# Reshaping a minibinder against a VapC family toxin

The target is a VapC family toxin from a type II toxin-antitoxin system of Halobacteria. Its site is a short strand flanked by loops and parts of helices, offering hydrophobic side chains, exposed backbone and several acidic residues.

Target sequence: MNCLDSSYLIDYLEAHDGAKGWLESNEEQPLATTTVALYETYRGILWSGSSMTMDGVFETFNWAIVLPFDEAAAREAALIQRELRENGTPVGTPDVMIGAITRSVDSTVVTRDSDFDYIPNLSVENY

Starting minibinder, 94 residues: SRAEARRRALEEFKRAIEEPDLEEAASVDADEVNRKTAELLIRFAEVPWSEEEKEVQREGWREARRAALEDPGLSAYILLKFAQFLEAMIEAGQ

Computed backbone of the complex, before any changes:
């Protein structure tokens, strides 16, 4: 299953051609996002002074399966952080949390952010 | 037949989202439904479906997405019914 990260959500809201093209090629299959990706998108909208609202963001993606940062994801995030420390490849905490949610359900993260490539045993798809 | 059971599951799903049970909708645990649906989708992908069976699932998802866009307040309920549809398809494929 494909799980949309915050970079995808923001790109889609900004009408990025790659994000729109990707969705057009994948809209007939179930898609997910995470509560963490939504948080980052909401924060970005509020910080930028955009005319977009948090309700507008939610309604735009209300068709997506929304995966929470739950207890299983918390365990997975801790394991990822240890793995990244052992490899000397730090990744920002929100990306670790999104990766943890996605890895905990054996799924693929859809992103433009190459930092996800450092997370071991995580399937990554670009757009 | 198995083909009839899958088409019946799709028709039951479509009926459930056209005529929603509002009491059931009020009791939906969105977080549990989201996780269960993700697990069912993983299981669904592991079955060697025919192209016709894949199209039944695609039609179910198209209807789920359309309904959620038309009525955002029912998205968790619609997803619950989609999960029940996936489960019925998996059971009929066994």
């Amino acid at each position: 299953m494909n799980c949309l990260d915050s970079s995808y959500l923001i790109d889609y809201l900004e009408a990025h051609d790659g994000a729109k093209g990707w969705l057009e090629s994948n809209e007939e299959q179930p898609l997910a996002t995470t509560t963490v990706a939504l948080y980052e998108t909401y924060r970005g909208i509020l910080w930028s002074g955009s005319s977009m609202t948090m309700d507008g963001v939610f309604e735009t993606f209300n068709w997506a399966i929304v995966l929470p940062f739950d207890e299983a994801a918390a365990r997975e995030a801790a394991l990822i952080q240890r793995e990244l420390r052992e490899n000397g490849t730090p990744v920002g905490t929100p990306d670790v949390m999104i990766g943890a949610i996605t890895r905990s359900v054996d799924s693929t993260v859809v992103t433009r952010d190459s930092d996800f490539d450092y997370i071991p045993n995580l399937s990554v798809e670009n757009y | 037949s198995r083909a009839e059971a899958r088409r019946r599951a799709l028709e039951e799903f479509k009926r459930a989202i056209e005529e929603p049970d509002l009491e059931e909708a009020a009791s939906v645990d969105a977080d549990e439904v989201n996780r269960k649906t993700a697990e069912l989708l993983i299981r669904f992908a592991e079955v060697p479906w025919s192209e016709e069976e894949k199209e039944v699932q695609r039609e179910g998802w198209r209807e789920a997405r359309r309904a959620a866009l038309e009525d955002p307040g029912l998205s968790a309920y619609i997803l619950l019914k989609f999960a029940q549809f996936l489960e019925a398809m998996i059971e009929a494929g066994q």

Binding was never measured; every structure and outcome here is a computed prediction.

At the start, binder helix 3 lies against the target strand at Ile65 and Val66, helix 4 meets target Trp63 and the loop from Glu27 to Pro30, and helix 5 reaches target Ile65 and Pro30. Each step changes the working design, the best binder so far.

## Step 1: Ala38Leu/Leu79Met

Ala38Leu/Leu79Met is under evaluation, and the result is a looser predicted binder than the starting design. Leu38 gains a fuller contact with target Leu67, but Met79 only grazes target Ile65, where leucine sat snugly, and binder Ile42 loses target Val105. The losses may outweigh the gain, and neither change is kept.

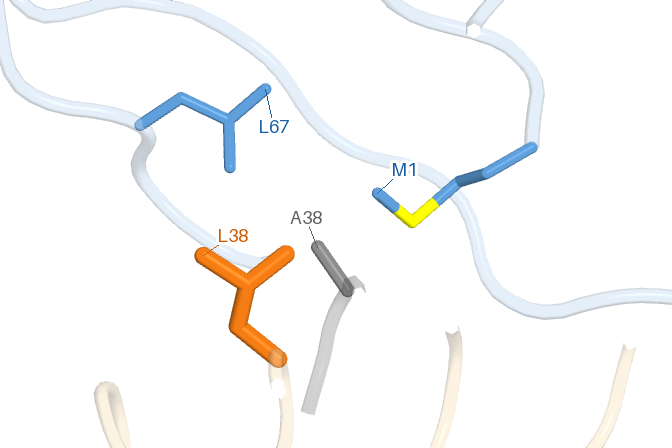
Ala38Leu beside target Met1 and Leu67, with the old side chain gray, the new one orange and target residues blue. In every panel, a dashed line is a polar contact in that particular model; the discussion ignores those that don't recur across predictions.

## Step 2: Asn34Arg

If you make Asn34Arg, predicted binding drops sharply. Asn34 rests against target Ile65 and Val66 and hydrogen-bonds to the Val66 backbone, whereas the variant cannot be placed reliably. Arginine is probably too long to replace a short amide at the strand's edge.

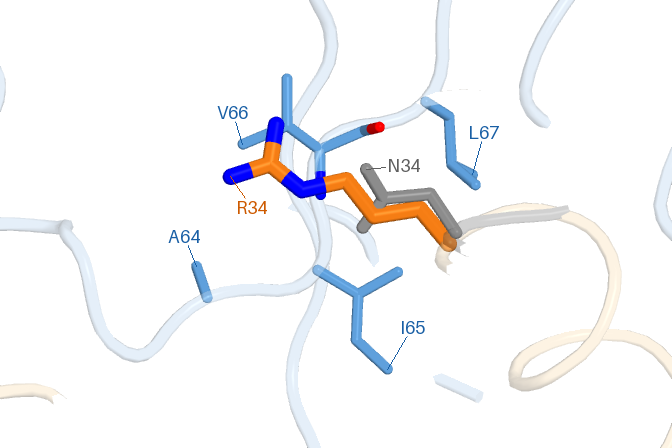
Asn34Arg, overlaid on the earlier pose, by target Ala64 to Leu67.

## Step 3: Leu41Phe

Modelled binding by the Leu41Phe variant trails the working design by a long way. Leucine leans on target Pro30, and with phenylalanine no convincing complex emerges, suggesting too little room for an aromatic ring.

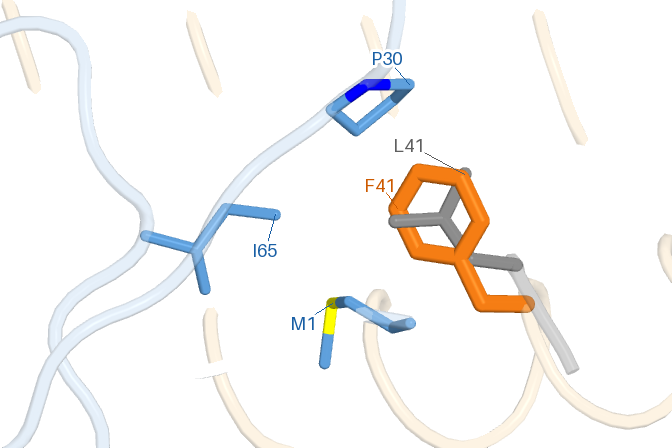
Leu41Phe, overlaid on the earlier pose, near target Met1, Pro30 and Ile65.

## Step 4: Lys36Leu

Carrying Lys36Leu, the binder is expected to bind much like the working design. Neither side chain keeps up a contact with the target, which probably explains why removing the charge matters so little. Lys36 stays.

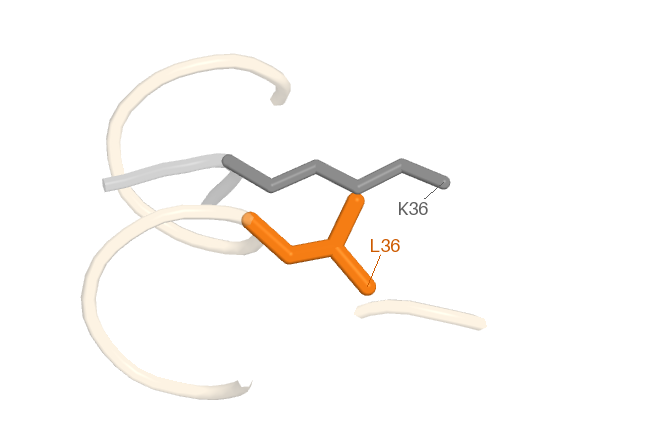
Lys36Leu, with no target residue close enough to draw.

## Step 5: Arg35Leu/Ala76Gln

In the Arg35Leu/Ala76Gln variant, predicted recognition of the target is better. Position 35 trades a salt bridge with target Asp70 for a nonpolar contact with target Pro68, while position 76 has no lasting contact either way. That points to Leu35, though this pair cannot establish it. Both changes enter the working design.

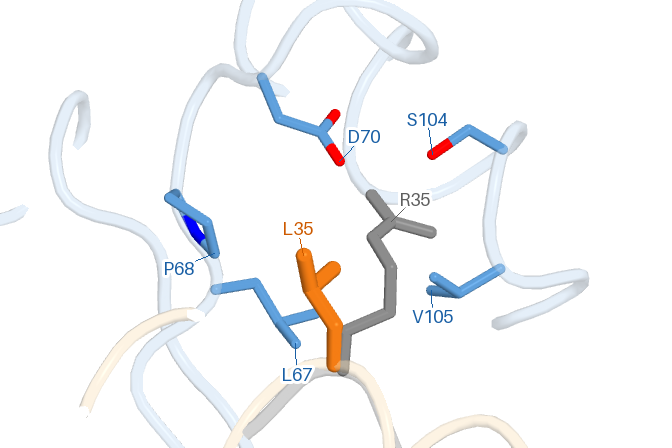
Arg35Leu near target Leu67, Pro68, Asp70 and Val105.

## Step 6: Arg62Pro/Arg65Glu

So, Arg62Pro/Arg65Glu versus the working design: the variant is predicted to bind far more weakly, with no dependable placement. Binder Arg62 pairs with target Glu28, and Arg65 pairs with target Glu27 while lying along Trp63. Proline may distort helix 4, and glutamate would face an acidic loop; either could account for the result.

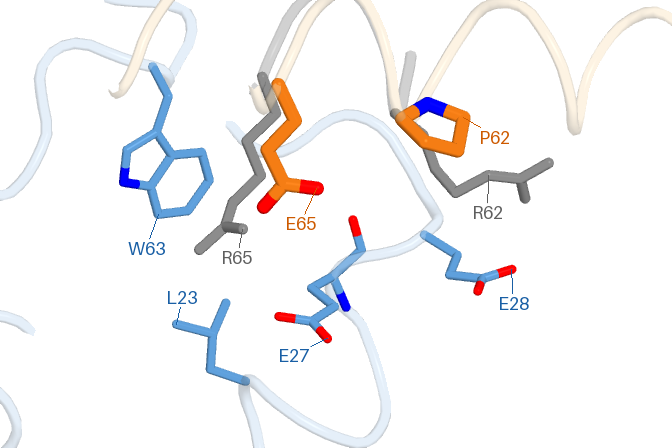
Arg62Pro/Arg65Glu, overlaid on the earlier pose, by target Glu27, Glu28 and Trp63.

## Step 7: Ile42Phe/Leu69Gln/Pro72Arg

Here Ile42Phe/Leu69Gln/Pro72Arg is evaluated, and it gives a much looser computed binder. Position 42 moves from target Val105 to Asp106, Gln69 still meets target Trp63, and Arg72 gains a salt bridge with target Glu59. Binder Glu55 also ends up near target Glu28. That repulsion and poorer hydrophobic matching may cost more than the new bridge returns.

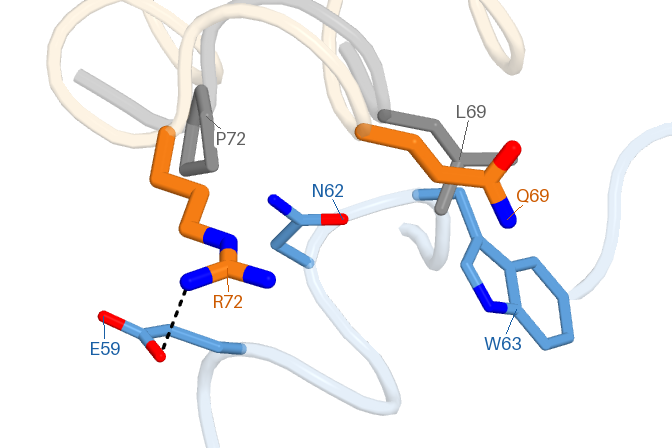
Leu69Gln/Pro72Arg with target Glu59, Asn62 and Trp63.

## Step 8: Asn34Lys/Arg65Leu/Ser75Thr

Make Asn34Lys/Arg65Leu/Ser75Thr, and expected binding falls steeply, leaving the pose uncertain. The binder gives up the amide that bonds to target Val66 and the charge that pairs with target Glu27. Ser75 only brushes target Asn62, making its replacement the least likely cause.

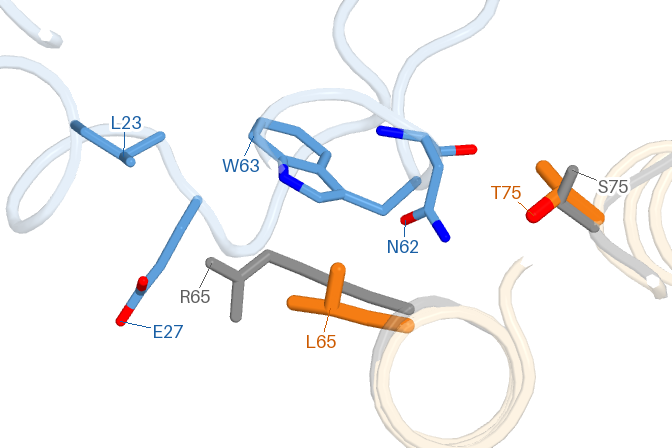
Arg65Leu/Ser75Thr, overlaid on the earlier pose, near target Glu27, Asn62 and Trp63.

## Step 9: Ile42Leu/Ala68Leu/Leu79Ser

Predicted binding by Ile42Leu/Ala68Leu/Leu79Ser lags far behind the working design, and no trustworthy complex appears. Ala68 sits against target Trp63, its backbone bonded to target Asn62, so leucine may crowd it. Ser79 would offer target Ile65 little nonpolar surface, and Leu42 reshapes the side chain facing target Val105. Their effects cannot be separated.

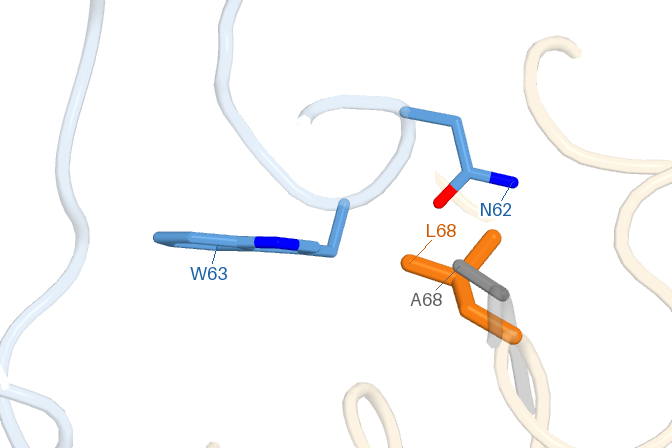
Ala68Leu, overlaid on the earlier pose, against target Asn62 and Trp63.

## Step 10: Leu35Arg

With Leu35Arg, the binder is modelled to bind worse than the working design. The restored arginine loses target Pro68 and hardly reaches target Asp70. Because binder Gln76 remains, this isolates the benefit of Leu35: covering the proline ring seems worth more than offering a charge. Leucine stays.

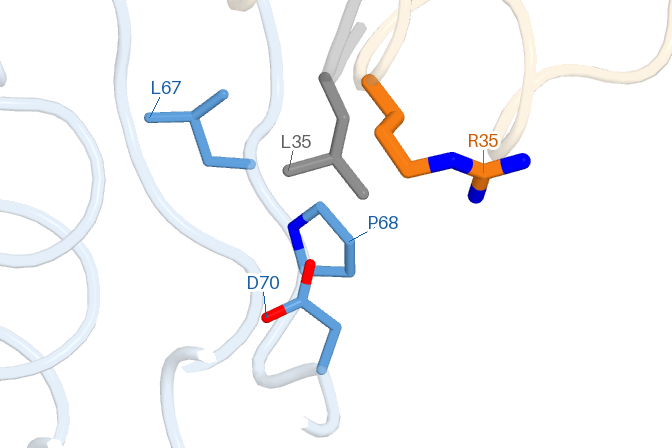
Leu35Arg beside target Leu67, Pro68 and Asp70.

## Step 11: Ile42Trp/Trp61Val/Leu69Asn

In the Ile42Trp/Trp61Val/Leu69Asn variant, computed recognition is far poorer, without a credible pose. Binder Trp61 nestles between target Trp63 and the Glu28 to Pro30 stretch, hydrogen-bonding to the backbone of target Glu27 and Gln29. Valine has neither its reach nor its ring NH. That is a likely cause, although the partners of target Val105 (Ile42) and Trp63 (Leu69) also change.

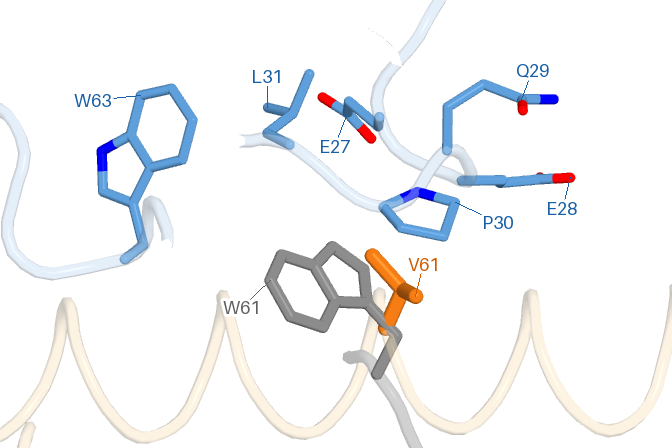
Trp61Val with target Glu27 to Leu31 and Trp63.

## Step 12: Arg58Met/Arg65Ser

Set Arg58Met/Arg65Ser against the working design, and the variant's predicted binding is far weaker, its position unresolved. Arg58 merely skims target Glu28, whereas Arg65 engages target Glu27 and Trp63. Every replacement of Arg65 so far accompanies a large drop, suggesting that it matters, though none is made alone.

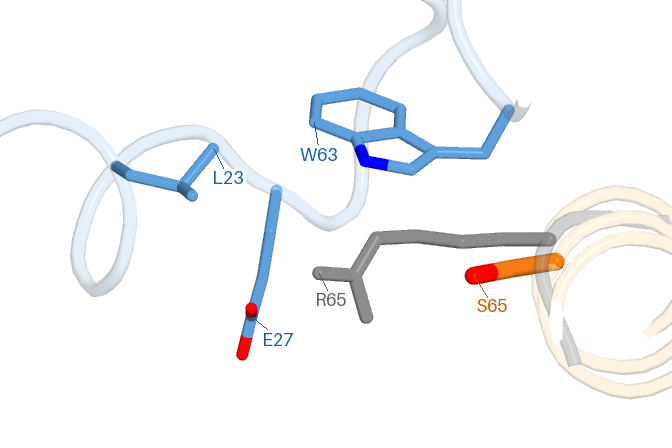
Arg65Ser, overlaid on the earlier pose, near target Leu23, Glu27 and Trp63.

## Step 13: Ala45Lys

The change evaluated is Ala45Lys, and it yields a tighter predicted binder. Alanine has no persistent contact, and lysine only just reaches target Met1, which hardly explains the gain. General attraction to an acidic target is one possibility. Lys45 is carried forward.

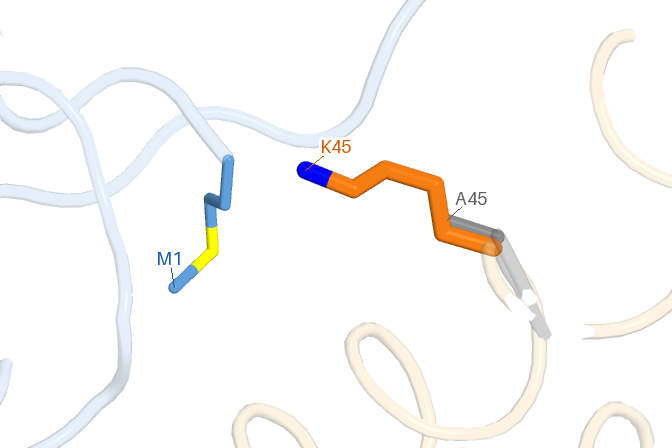
Ala45Lys near target Met1.

## Step 14: Phe82Tyr

If you introduce Phe82Tyr, modelled binding stays about level. Either ring rests on target Pro30, and the hydroxyl finds no evident partner on the target. The working design keeps phenylalanine.

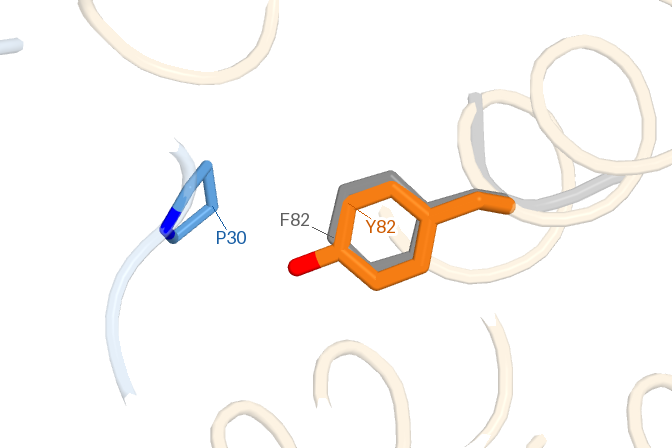
Phe82Tyr against target Pro30.

## Step 15: Leu41Val/Ile42Met/Phe82Tyr

Computed binding by Leu41Val/Ile42Met/Phe82Tyr surpasses that of the working design. Val41 retains target Met1 and Pro30, Tyr82 stays on that proline, and Met42 leaves target Val105 for Met1 and Asp106. Binder Ala38 also loses target Val105. Since Phe82Tyr alone is neutral, a smaller residue beside a flexible methionine may improve the fit, but no single change can take the credit. All three are kept.

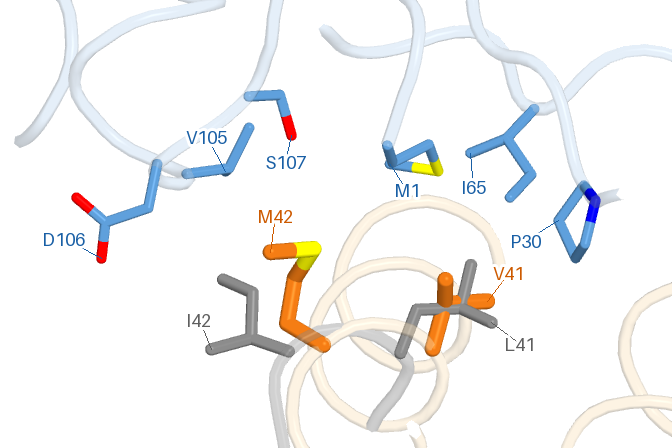
Leu41Val/Ile42Met among target Met1, Pro30, Val105 and Asp106.

## Step 16: Ala16Glu/Met42Asp/Leu79Lys

Now Ala16Glu/Met42Asp/Leu79Lys versus the working design: the variant is expected to bind much more weakly. Position 16 stays off the interface, Asp42 loses target Met1 and Asp106, and Lys79 exchanges target Ile65 for a hydrogen bond to the target Ala64 backbone. The binder shifts, taking its Asp31 and Leu35 off target Pro68 and breaking Arg62's bridge to target Glu28. Charges seem poorly suited to these formerly nonpolar contacts.

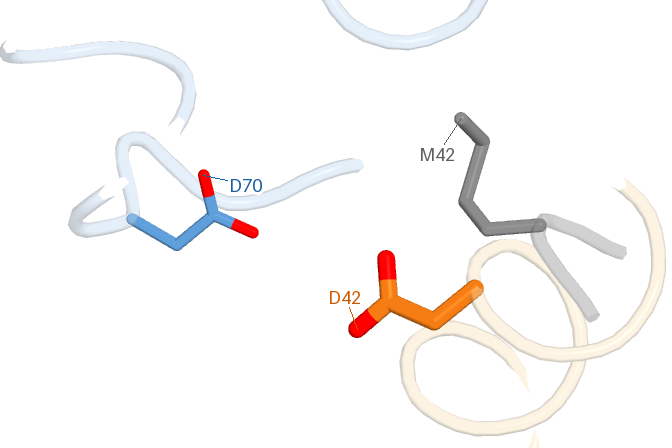
Met42Asp near target Asp70, with the old binder overlaid on the new pose.

## Step 17: Asn34Phe

Bearing Asn34Phe, the binder is predicted to bind far worse. The ring still touches target Val66, but the backbone hydrogen bond and the contact with target Ile65 disappear, and binder Asp31 leaves target Pro68. Together with the arginine and lysine variants, this argues for a compact hydrogen-bonding group here.

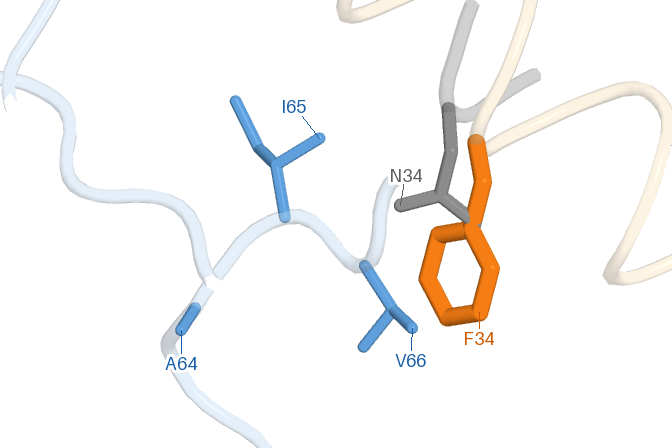
Asn34Phe beside target Ala64, Ile65 and Val66.

## Step 18: Leu35Arg/Val41Leu

In the Leu35Arg/Val41Leu variant, modelled recognition is much poorer. Binder positions 31 and 35 both lose target Pro68, while Leu41 and Met42 lose target Met1. Met42 picks up target Val105, and Lys45 gains a salt bridge and backbone hydrogen bond with target Asp106, but these apparently fail to compensate. Neither reversion is kept.

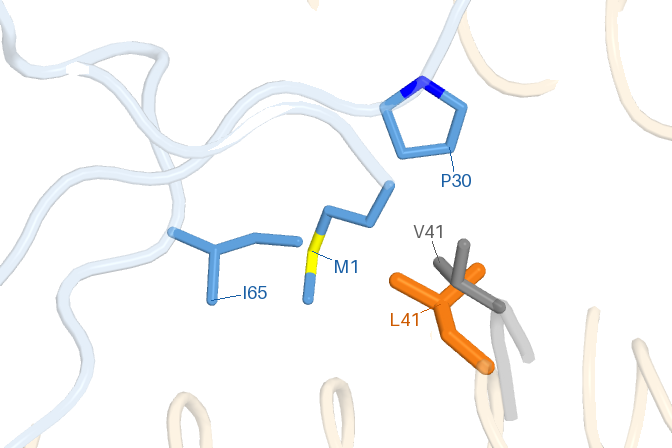
Val41Leu with target Met1, Pro30 and Ile65.

## What this target wants from a binder

The best design comes from step 15. It carries Arg35Leu/Leu41Val/Ile42Met/Ala45Lys/Ala76Gln/Phe82Tyr and is predicted to bind far better than the start, through a confidently modelled interface.

Final sequence: SRAEARRRALEEFKRAIEEPDLEEAASVDADEVNLKTAELVMRFKEVPWSEEEKEVQREGWREARRAALEDPGLSQYILLKYAQFLEAMIEAGQ

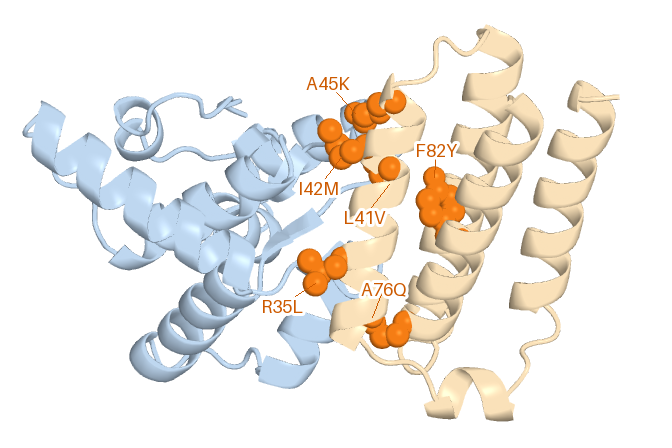
The final complex, with the target pale blue, the binder pale orange and side chains that differ from the start as orange spheres.

On binder helix 3, the predictions favor asparagine at 34 to bond with the target Val66 backbone, and leucine at 35 to cover target Pro68. Val41 and Met42 are favored together around target Met1, and Lys45 helps for reasons the contacts leave unclear.

On helices 4 and 5, the evidence comes mostly from combined changes. It favors keeping Trp61 against the target's Glu27 to Pro30 loop, Arg62 and Arg65 opposite that loop's glutamates, small Ala68 and nonpolar Leu69 by target Trp63, and Leu79 on target Ile65. Phenylalanine or tyrosine serves at 82.

The predictions disfavor long or bulky residues at 34, arginine at 35, phenylalanine at 41 and, less certainly, aromatic or acidic residues at 42 and polar ones at 79. They also weigh against gaining a salt bridge at the expense of close nonpolar contact.